Q: The target is a SUKH-4 family immunity protein from Streptomyces hokutonensis: MEGFLTTLRYHYAEEYVSVVGDQSAREYLVNRGIPETEGFFAGGVSGDQEKVTTSLGLSLLYIGRADDPRGFFAIGCENGEVYYVMPHATFLANSSPRQFAESLEMYVSVTSDRSIVDDPEAVEGALRSALIGIDPPAIEDSGSLWNDVLSDVMIGIYGDDEEDD

The starting binder is a nanobody: QVQLVESGGGLVQAGGSLRLSCAASGSTSDIYLIGWYRQAPGKQREVVATSDGWGTPNYADSVKGRFTISRDNDKNTVDLQMNNLKPEDTADYYCRAEKALGFLRSRDYWGQGTQVTVSS

Predicted starting complex, target first:
């Protein structure tokens, strides 16, 4: 039994993702799906293939959100990349849905690893090393989603959430 | 840091209207949710209306159709127009903002509150 992932995965209908040009991305979203990840990713759909065009001209298809209304995850219709979209900014998350799913799995694995969980520097190092192996572009840009997550992990923000002060 | 100051509370007869205003100051650019909560004597604080970073309003069922939340980015204010007020709307009304400090980290800010009393 894998110690880091016991969650359900969200699968998309073929018709919903038909606007995504990348065949391997479509097949992954339909057949494998993205792991439902508490506090990070809940899969879903928006209308009948509603697309969001960013100020950079990206045509994005909604695929899910985090727990709060901060933003949502979307896939690039032309390139199959996964983005996190906020009202005033769009961040690359991963180069593909497969790499996004694998990154989420590693996030859960390292943040719940009892041998390192009490040492934020060790958790950050493990996650960073895993992300380099999964999807180097996801952490090359300092403005990427995973770089922001790594910064939070370094200061102990992961797993058990604290109450607001 | 964010500071929130409410105004507009007071005494009003049932069926009347009031407009609450919340002025936000400080580092307000990363506020992704802002809205109004209320607490009646002896009850738990409850959400009344919120506006997210997309401008999408959400309302408690008890106030839908009577209350309207609006956001003015130029004034850094969020207002709650309260119409057809009922005695059940009597409460302390609080402004709350949620600010992103990162993807996983956020912080809530609360105003001091403004009292609304609806007489029958």
């Amino acid at each position: 039994m894998e110690g880091f992932l016991t969650t359900l995965r969200y699968h998309y209908a073929e018709e919903y993702v038909s606007v995504v040009g990348d065949q391997s991305a479509r097949e992954y979203l339909v057949n494998r799906g993205i792991p439902e990840t508490e506090g990070f990713f809940a899969g879903g759909v928006s209308g009948d293939q509603e697309k969001v065009t960013t100020s950079l001209g990206l045509s994005l298809l909604y695929i899910g959100r985090a727990d709060d209304p901060r933003g949502f995850f979307a896939i690039g219709c032309e390139n199959g990349e996964v983005y996190y979209v906020m009202p005033h900014a769009t961040f690359l998350a991963n180069s593909s849905p497969r790499q996004f799913a694998e990154s989420l799995e590693m996030y859960v694995s390292v943040t719940s690893d009892r041998s390192i969980v009490d040492d934020p520097e060790a958790v950050e190092g493990a996650l960073r090393s895993a992300l380099i192996g999964i999807d180097p572009p996801a952490i090359e840009d300092s403005g990427s989603l995973w770089n922001d997550v790594l910064s939070d992990v370094m200061i102990g923000i992961y797993g058990d959430d604290e109450e607001d002060d | 840091q964010v500071q929130l100051v409410e105004s507009g509370g007071g005494l009003v007869q049932a069926g009347g209207s009031l407009r609450l205003s919340c002025a936000a100051s400080g580092s307000t650019s990363d506020i992704y949710l802002i809205g109004w909560y209320r607490q009646a004597p002896g009850k738990q604080r409850e959400v009344v209306a919120t506006s997210d970073g997309w401008g999408t309003p959400n309302y408690a069922d008890s106030v839908k159709g009577r209350f309207t939340i609006s956001r003015d980015n130029d004034k850094n204010t969020v207002d709650l127009q309260m119409n057809n007020l009922k005695p059940e709307d009597t409460a302390d009304y609080y402004c709350r903002a949620e600010k992103a400090l990162g993807f996983l980290r956020s912080r809530d800010y609360w105003g001091q509150g403004t009292q609304v009393t609806v007489s029958s």

How does it sit?

A: All structures and binding effects here are computed, not measured, and numbering is sequential along each chain. In CDR3, Phe103 nestles among the target's Phe40, Phe73, Tyr84, Leu145 and Val149, while Leu104 meets target Asp152 and Arg105 meets target Ile157. CDR1's Tyr32 lies against the target loop from Asp68 to Arg70, and CDR2's Trp54 against target Phe72 and Val85 to Pro87.

Q: Is glycine 102 to serine, in CDR3, an improvement or a regression?

A: A predicted improvement, making this mutant the working design. Serine keeps the backbone hydrogen bond to target Arg70 and adds a bond to target Asp152, which Leu104's backbone releases. A small hydroxyl plausibly suits that acidic neighbor.

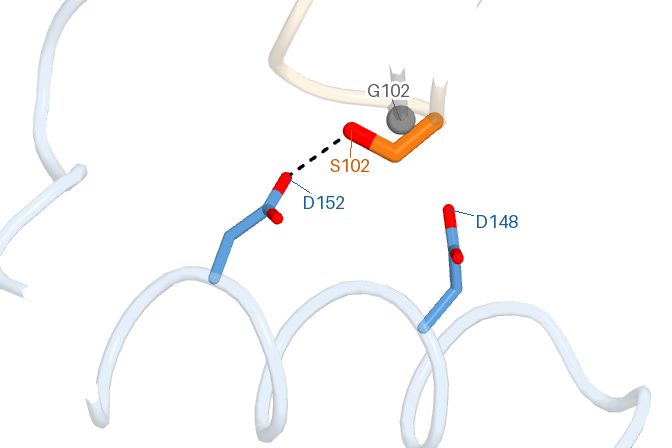
Glycine 102 to serine near target Asp148 and Asp152, with the old side chain gray, the new orange and target residues blue. In every panel, a dashed line is a polar contact in that particular model; only those that persist from model to model count as bonds in the text.

Q: What should tyrosine 32 to arginine do to target engagement?

A: Probably weaken it greatly. Tyrosine rests on the target's Pro69 and Arg70; with arginine, no reliable pose emerges. A positive charge beside Arg70 may be unwelcome.

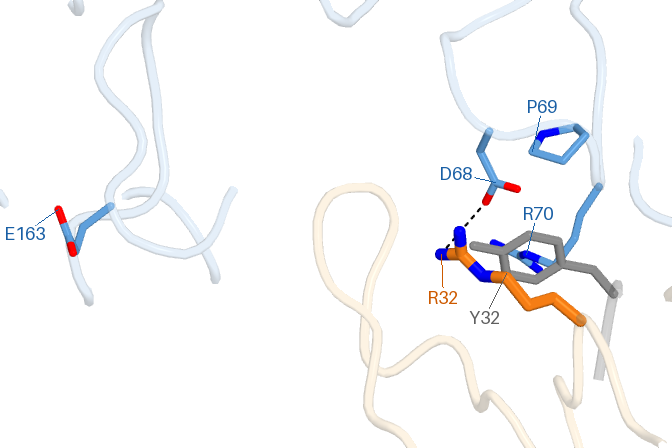
Tyrosine 32 to arginine near target Asp68, Pro69 and Arg70.

Q: How does binding compare with phenylalanine 103 to tyrosine plus leucine 104 to phenylalanine?

A: It is predicted to be tighter, and both are carried forward. Tyr103 stays in the hydrophobic pocket and adds a hydrogen bond to target Phe40's backbone. Where leucine touches target Asp152 and Ile157, Phe104 spreads across Phe40, Tyr107, Asp152 and Gly159. Either could be responsible.

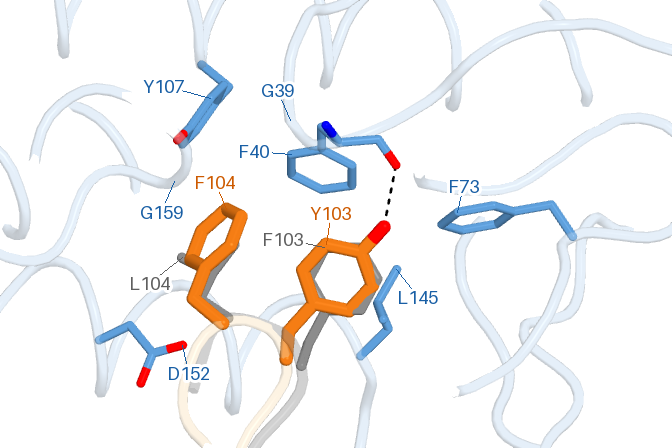
Phenylalanine 103 to tyrosine and leucine 104 to phenylalanine near target Phe40, Tyr107 and Asp152.

Q: Should leucine 33 to glutamate, with serine 102 to glycine, go into affinity maturation?

A: No; the pair is predicted to undermine binding. In CDR1, Leu33 only grazes target Pro69, and glutamate finds no stable partner. Glycine gives up serine's hydrogen bonds to target Arg70 and Asp152, a plausible cost in this pose.

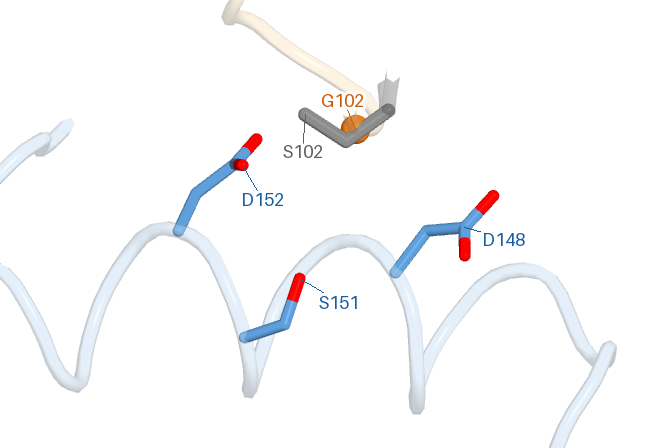
Serine 102 to glycine near target Asp148, Ser151 and Asp152.

Q: Do tyrosine 32 to glutamate, glycine 53 to methionine and arginine 105 to aspartate together improve on the working design?

A: They are a large predicted regression. Glu32 gains a salt bridge to target Arg70, and CDR2's Met53 reaches target Arg70, Met86 and Pro87. However, Asp105 replaces a salt bridge to target Asp152 with a like charge. That repulsion is a suspect, though not isolated.

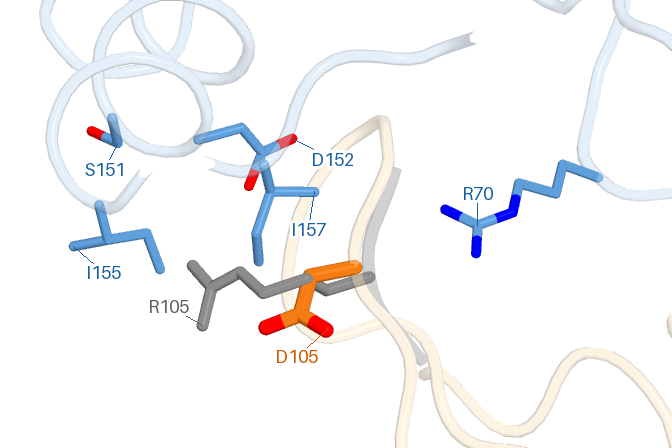
Arginine 105 to aspartate near target Asp152, Ile155 and Ile157.

Q: What do you expect from tyrosine 103 to phenylalanine with arginine 105 to serine?

A: Probably weaker engagement. Phenylalanine occupies the pocket but cannot bond to target Phe40's backbone. Serine loses arginine's salt bridge to target Asp152 and its contact with Ile155 and Ile157. Either loss could matter.

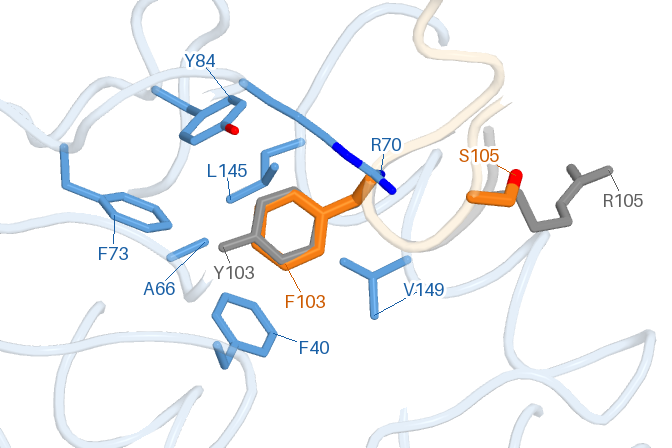
Tyrosine 103 to phenylalanine and arginine 105 to serine, with target Phe40, Arg70 and Tyr84.

Q: How does a mutant bind with tyrosine 103 to phenylalanine, phenylalanine 104 to leucine and arginine 105 to serine?

A: Far more weakly than the working design, by prediction. The same hydrogen bond and salt bridge go, and Leu104 no longer reaches target Phe40 or Gly159. Only that leucine distinguishes this mutant from the previous one, so the broader aromatic ring appears useful at 104.

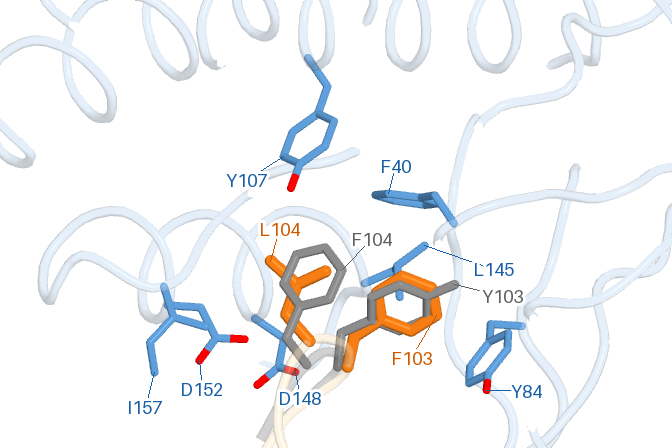
Tyrosine 103 to phenylalanine and phenylalanine 104 to leucine near target Phe40, Tyr107 and Ile157.

Q: Should tyrosine 32 to alanine, serine 102 to tyrosine and serine 106 to isoleucine be taken forward together?

A: No; predicted binding falls sharply, with no dependable pose. Alanine removes the ring lying on target Pro69 and Arg70, tyrosine may crowd target Asp148 and Asp152, and isoleucine replaces a CDR3 serine that just brushes target Arg70. The culprit is unclear.

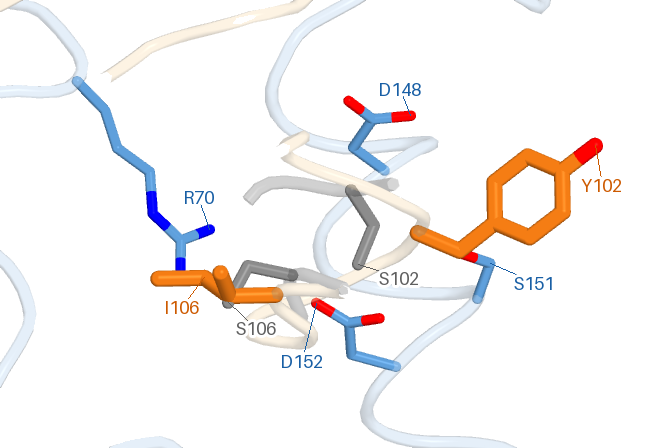
Serine 102 to tyrosine and serine 106 to isoleucine, laid onto the earlier pose near target Arg70 and Asp152.

Q: Is tyrosine 32 to isoleucine, with serine 102 to glycine and serine 106 to arginine, an improvement or a regression?

A: A predicted improvement, and the new working design. The pose shifts. Ile32 leaves target Pro69 and lies against Arg70, Met86, Pro87 and His88. Arg106 forms a salt bridge with target Asp68, despite nearing Arg70, which now pairs with the binder's Glu98. Gly102 surrenders serine's hydrogen bonds, so these seem dispensable in the new arrangement. No single mutation can take the credit.

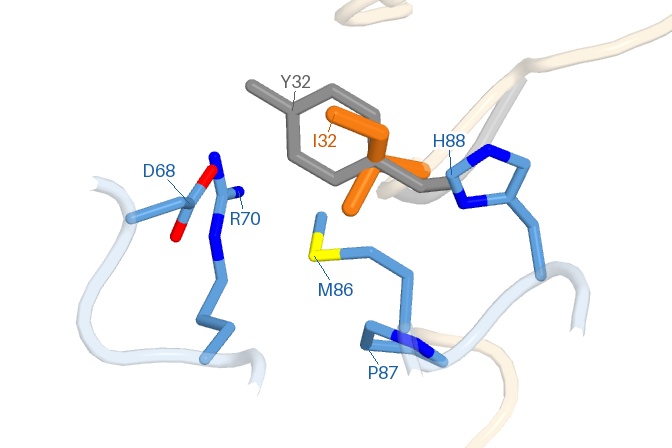
Tyrosine 32 to isoleucine, with the old binder laid onto the new pose, near target Arg70, Met86, Pro87 and His88.

Q: What follows from isoleucine 31 to threonine, isoleucine 32 to methionine and tyrosine 103 to leucine?

A: Probably much weaker engagement, and no trustworthy pose. CDR1's Ile31 only skims target His88, but Ile32 has a broad footing. Leucine also lacks Tyr103's ring and its hydrogen bonds, now to the backbones of target Phe40 and Asp67. An underfilled pocket is one possible cause.

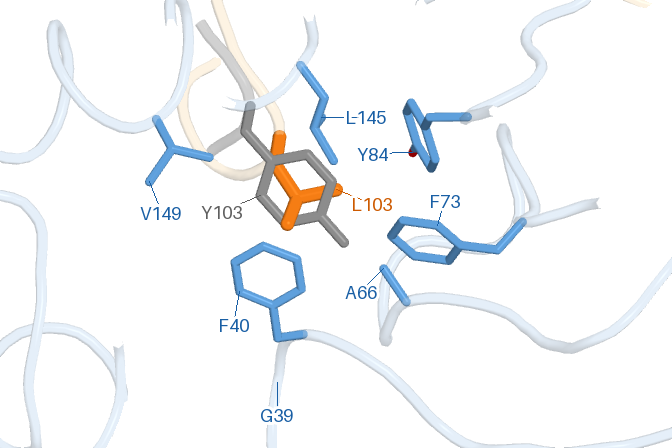
Tyrosine 103 to leucine among target Phe40, Phe73, Tyr84 and Leu145.

Q: How does leucine 33 to glutamate alone compare?

A: It is predicted to bind about as the working design does, and is not adopted. A faint touch on target Arg70 becomes a salt bridge, while the binder's Asp30 leaves target His88. Exposed salt bridges often gain little, since both charges must shed water.

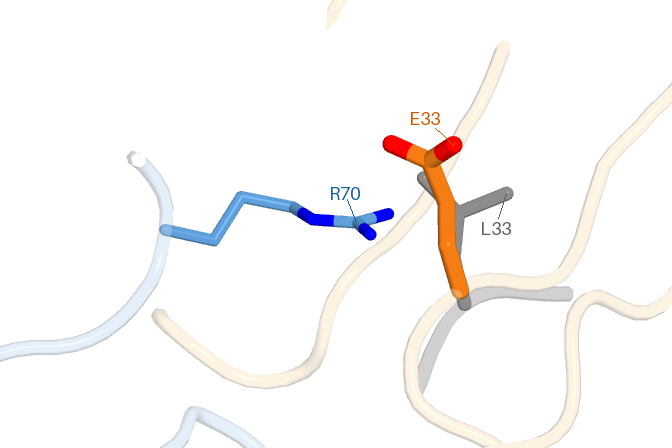
Leucine 33 to glutamate beside target Arg70.

Q: Should tyrosine 103 to tryptophan go into maturation?

A: No; it is expected to undermine binding severely. Tryptophan touches much the same pocket but loses the bonds to the target's Phe40 and Asp67 backbones, and the binder's Ile32 slips off target Met86 and Pro87. Extra bulk apparently cannot replace a well-placed hydroxyl.

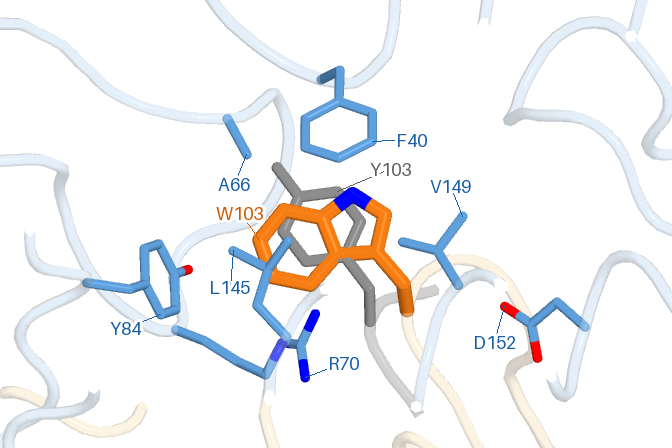
Tyrosine 103 to tryptophan near target Phe40, Tyr84 and Val149.

Q: Is leucine 33 to glutamate with arginine 105 to asparagine an improvement or a regression?

A: Neither; predicted binding is on par, and the working design stands. Glu33 again pairs with target Arg70. Asn105 keeps contact with target Ile157 but loses arginine's hydrogen bond to Ser151 and salt bridge to Asp152. Since Glu33 alone changes little, those interactions seem optional here.

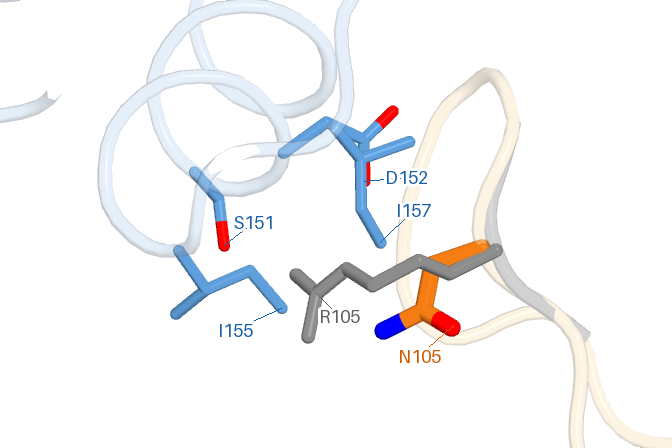
Arginine 105 to asparagine near target Ser151, Asp152 and Ile157.

Q: What is the likely effect of tyrosine 103 to phenylalanine with arginine 106 to serine?

A: Probably far weaker engagement. Phe103 drops the bonds to the target's Phe40 and Asp67 backbones, and Ser106 drops the salt bridge to target Asp68. Both hold the same side of the target, and this mutant cannot separate them.

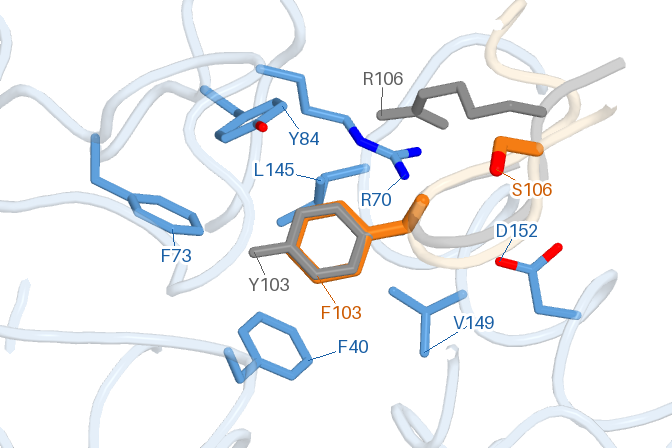
Tyrosine 103 to phenylalanine and arginine 106 to serine, with target Phe40, Arg70 and Asp152.

Q: And how does tyrosine 103 to phenylalanine bind on its own?

A: Far more weakly than the working design, in the prediction. Only the hydroxyl is removed, yet the bonds to target Phe40 and Asp67 vanish and the binder's Ile32 leaves target Met86 and Pro87. The hydroxyl seems to steady the wider interface. Its loss could explain the previous result too, leaving Arg106's value open.

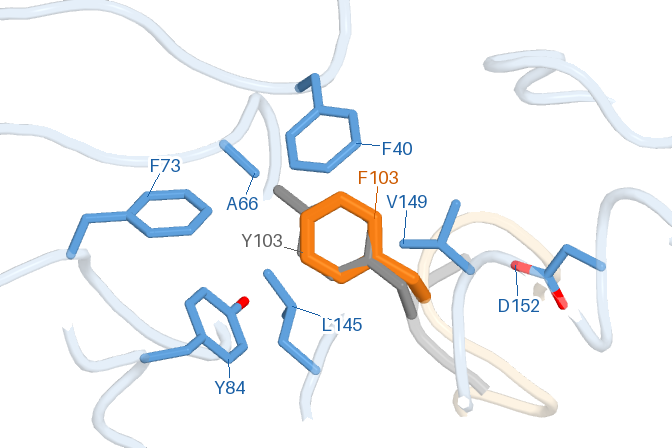
Tyrosine 103 to phenylalanine among target Phe40, Ala66, Phe73 and Tyr84.

Q: Should glycine 102 to tyrosine, tyrosine 103 to alanine and phenylalanine 104 to tryptophan be kept?

A: No; predicted binding drops steeply, and no credible pose forms. Alanine would empty the pocket, while larger rings would have to fit where Gly102 skirts target Asp152 and Phe104 meets target Tyr107 and Ile157 to Gly159. Losing Tyr103 may be enough, so the rings cannot be judged separately.

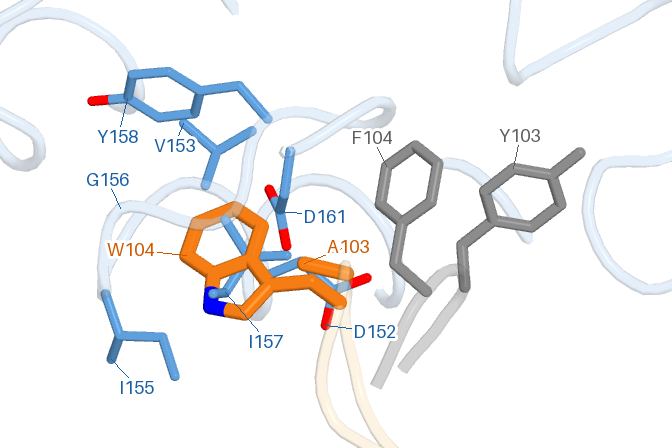
Phenylalanine 104 to tryptophan and tyrosine 103 to alanine, laid onto the earlier pose near target Asp152, Ile157 and Tyr158.

Q: Which design is best overall?

A: The one with Ile32, Tyr103, Phe104 and Arg106, and glycine restored at 102. It has a confidently modelled interface and is predicted to bind far better than the start.

Its sequence is: QVQLVESGGGLVQAGGSLRLSCAASGSTSDIILIGWYRQAPGKQREVVATSDGWGTPNYADSVKGRFTISRDNDKNTVDLQMNNLKPEDTADYYCRAEKALGYFRRRDYWGQGTQVTVSS

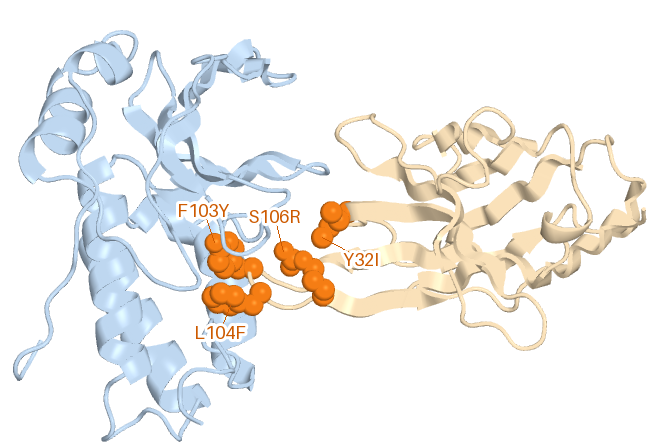
The final complex, with the target pale blue, the binder pale orange and side chains that differ from the start as orange spheres.

Q: What does this target want from a binder?

A: Above all, the predictions favor tyrosine at binder position 103, with its ring in the hydrophobic pocket and its hydroxyl reaching the target's Phe40 and Asp67 backbones. They favor phenylalanine beside it at 104, against target Phe40 and Tyr107. Trp54, never varied, rests on target Phe72, Met86 and Pro87. Hydrophobic Ile32 and positive Arg106, facing target Asp68, are favored as a set with Gly102, while serine at 102 helps in the earlier pose. Salt bridges from 33 and 105 appear optional.

The predictions argue against arginine at 32 and against either phenylalanine or tryptophan at 103. Less certainly, because they appear only in combinations, they also discourage small aliphatic residues at 103, a bulky ring at 102 and an acid at 105 facing target Asp152.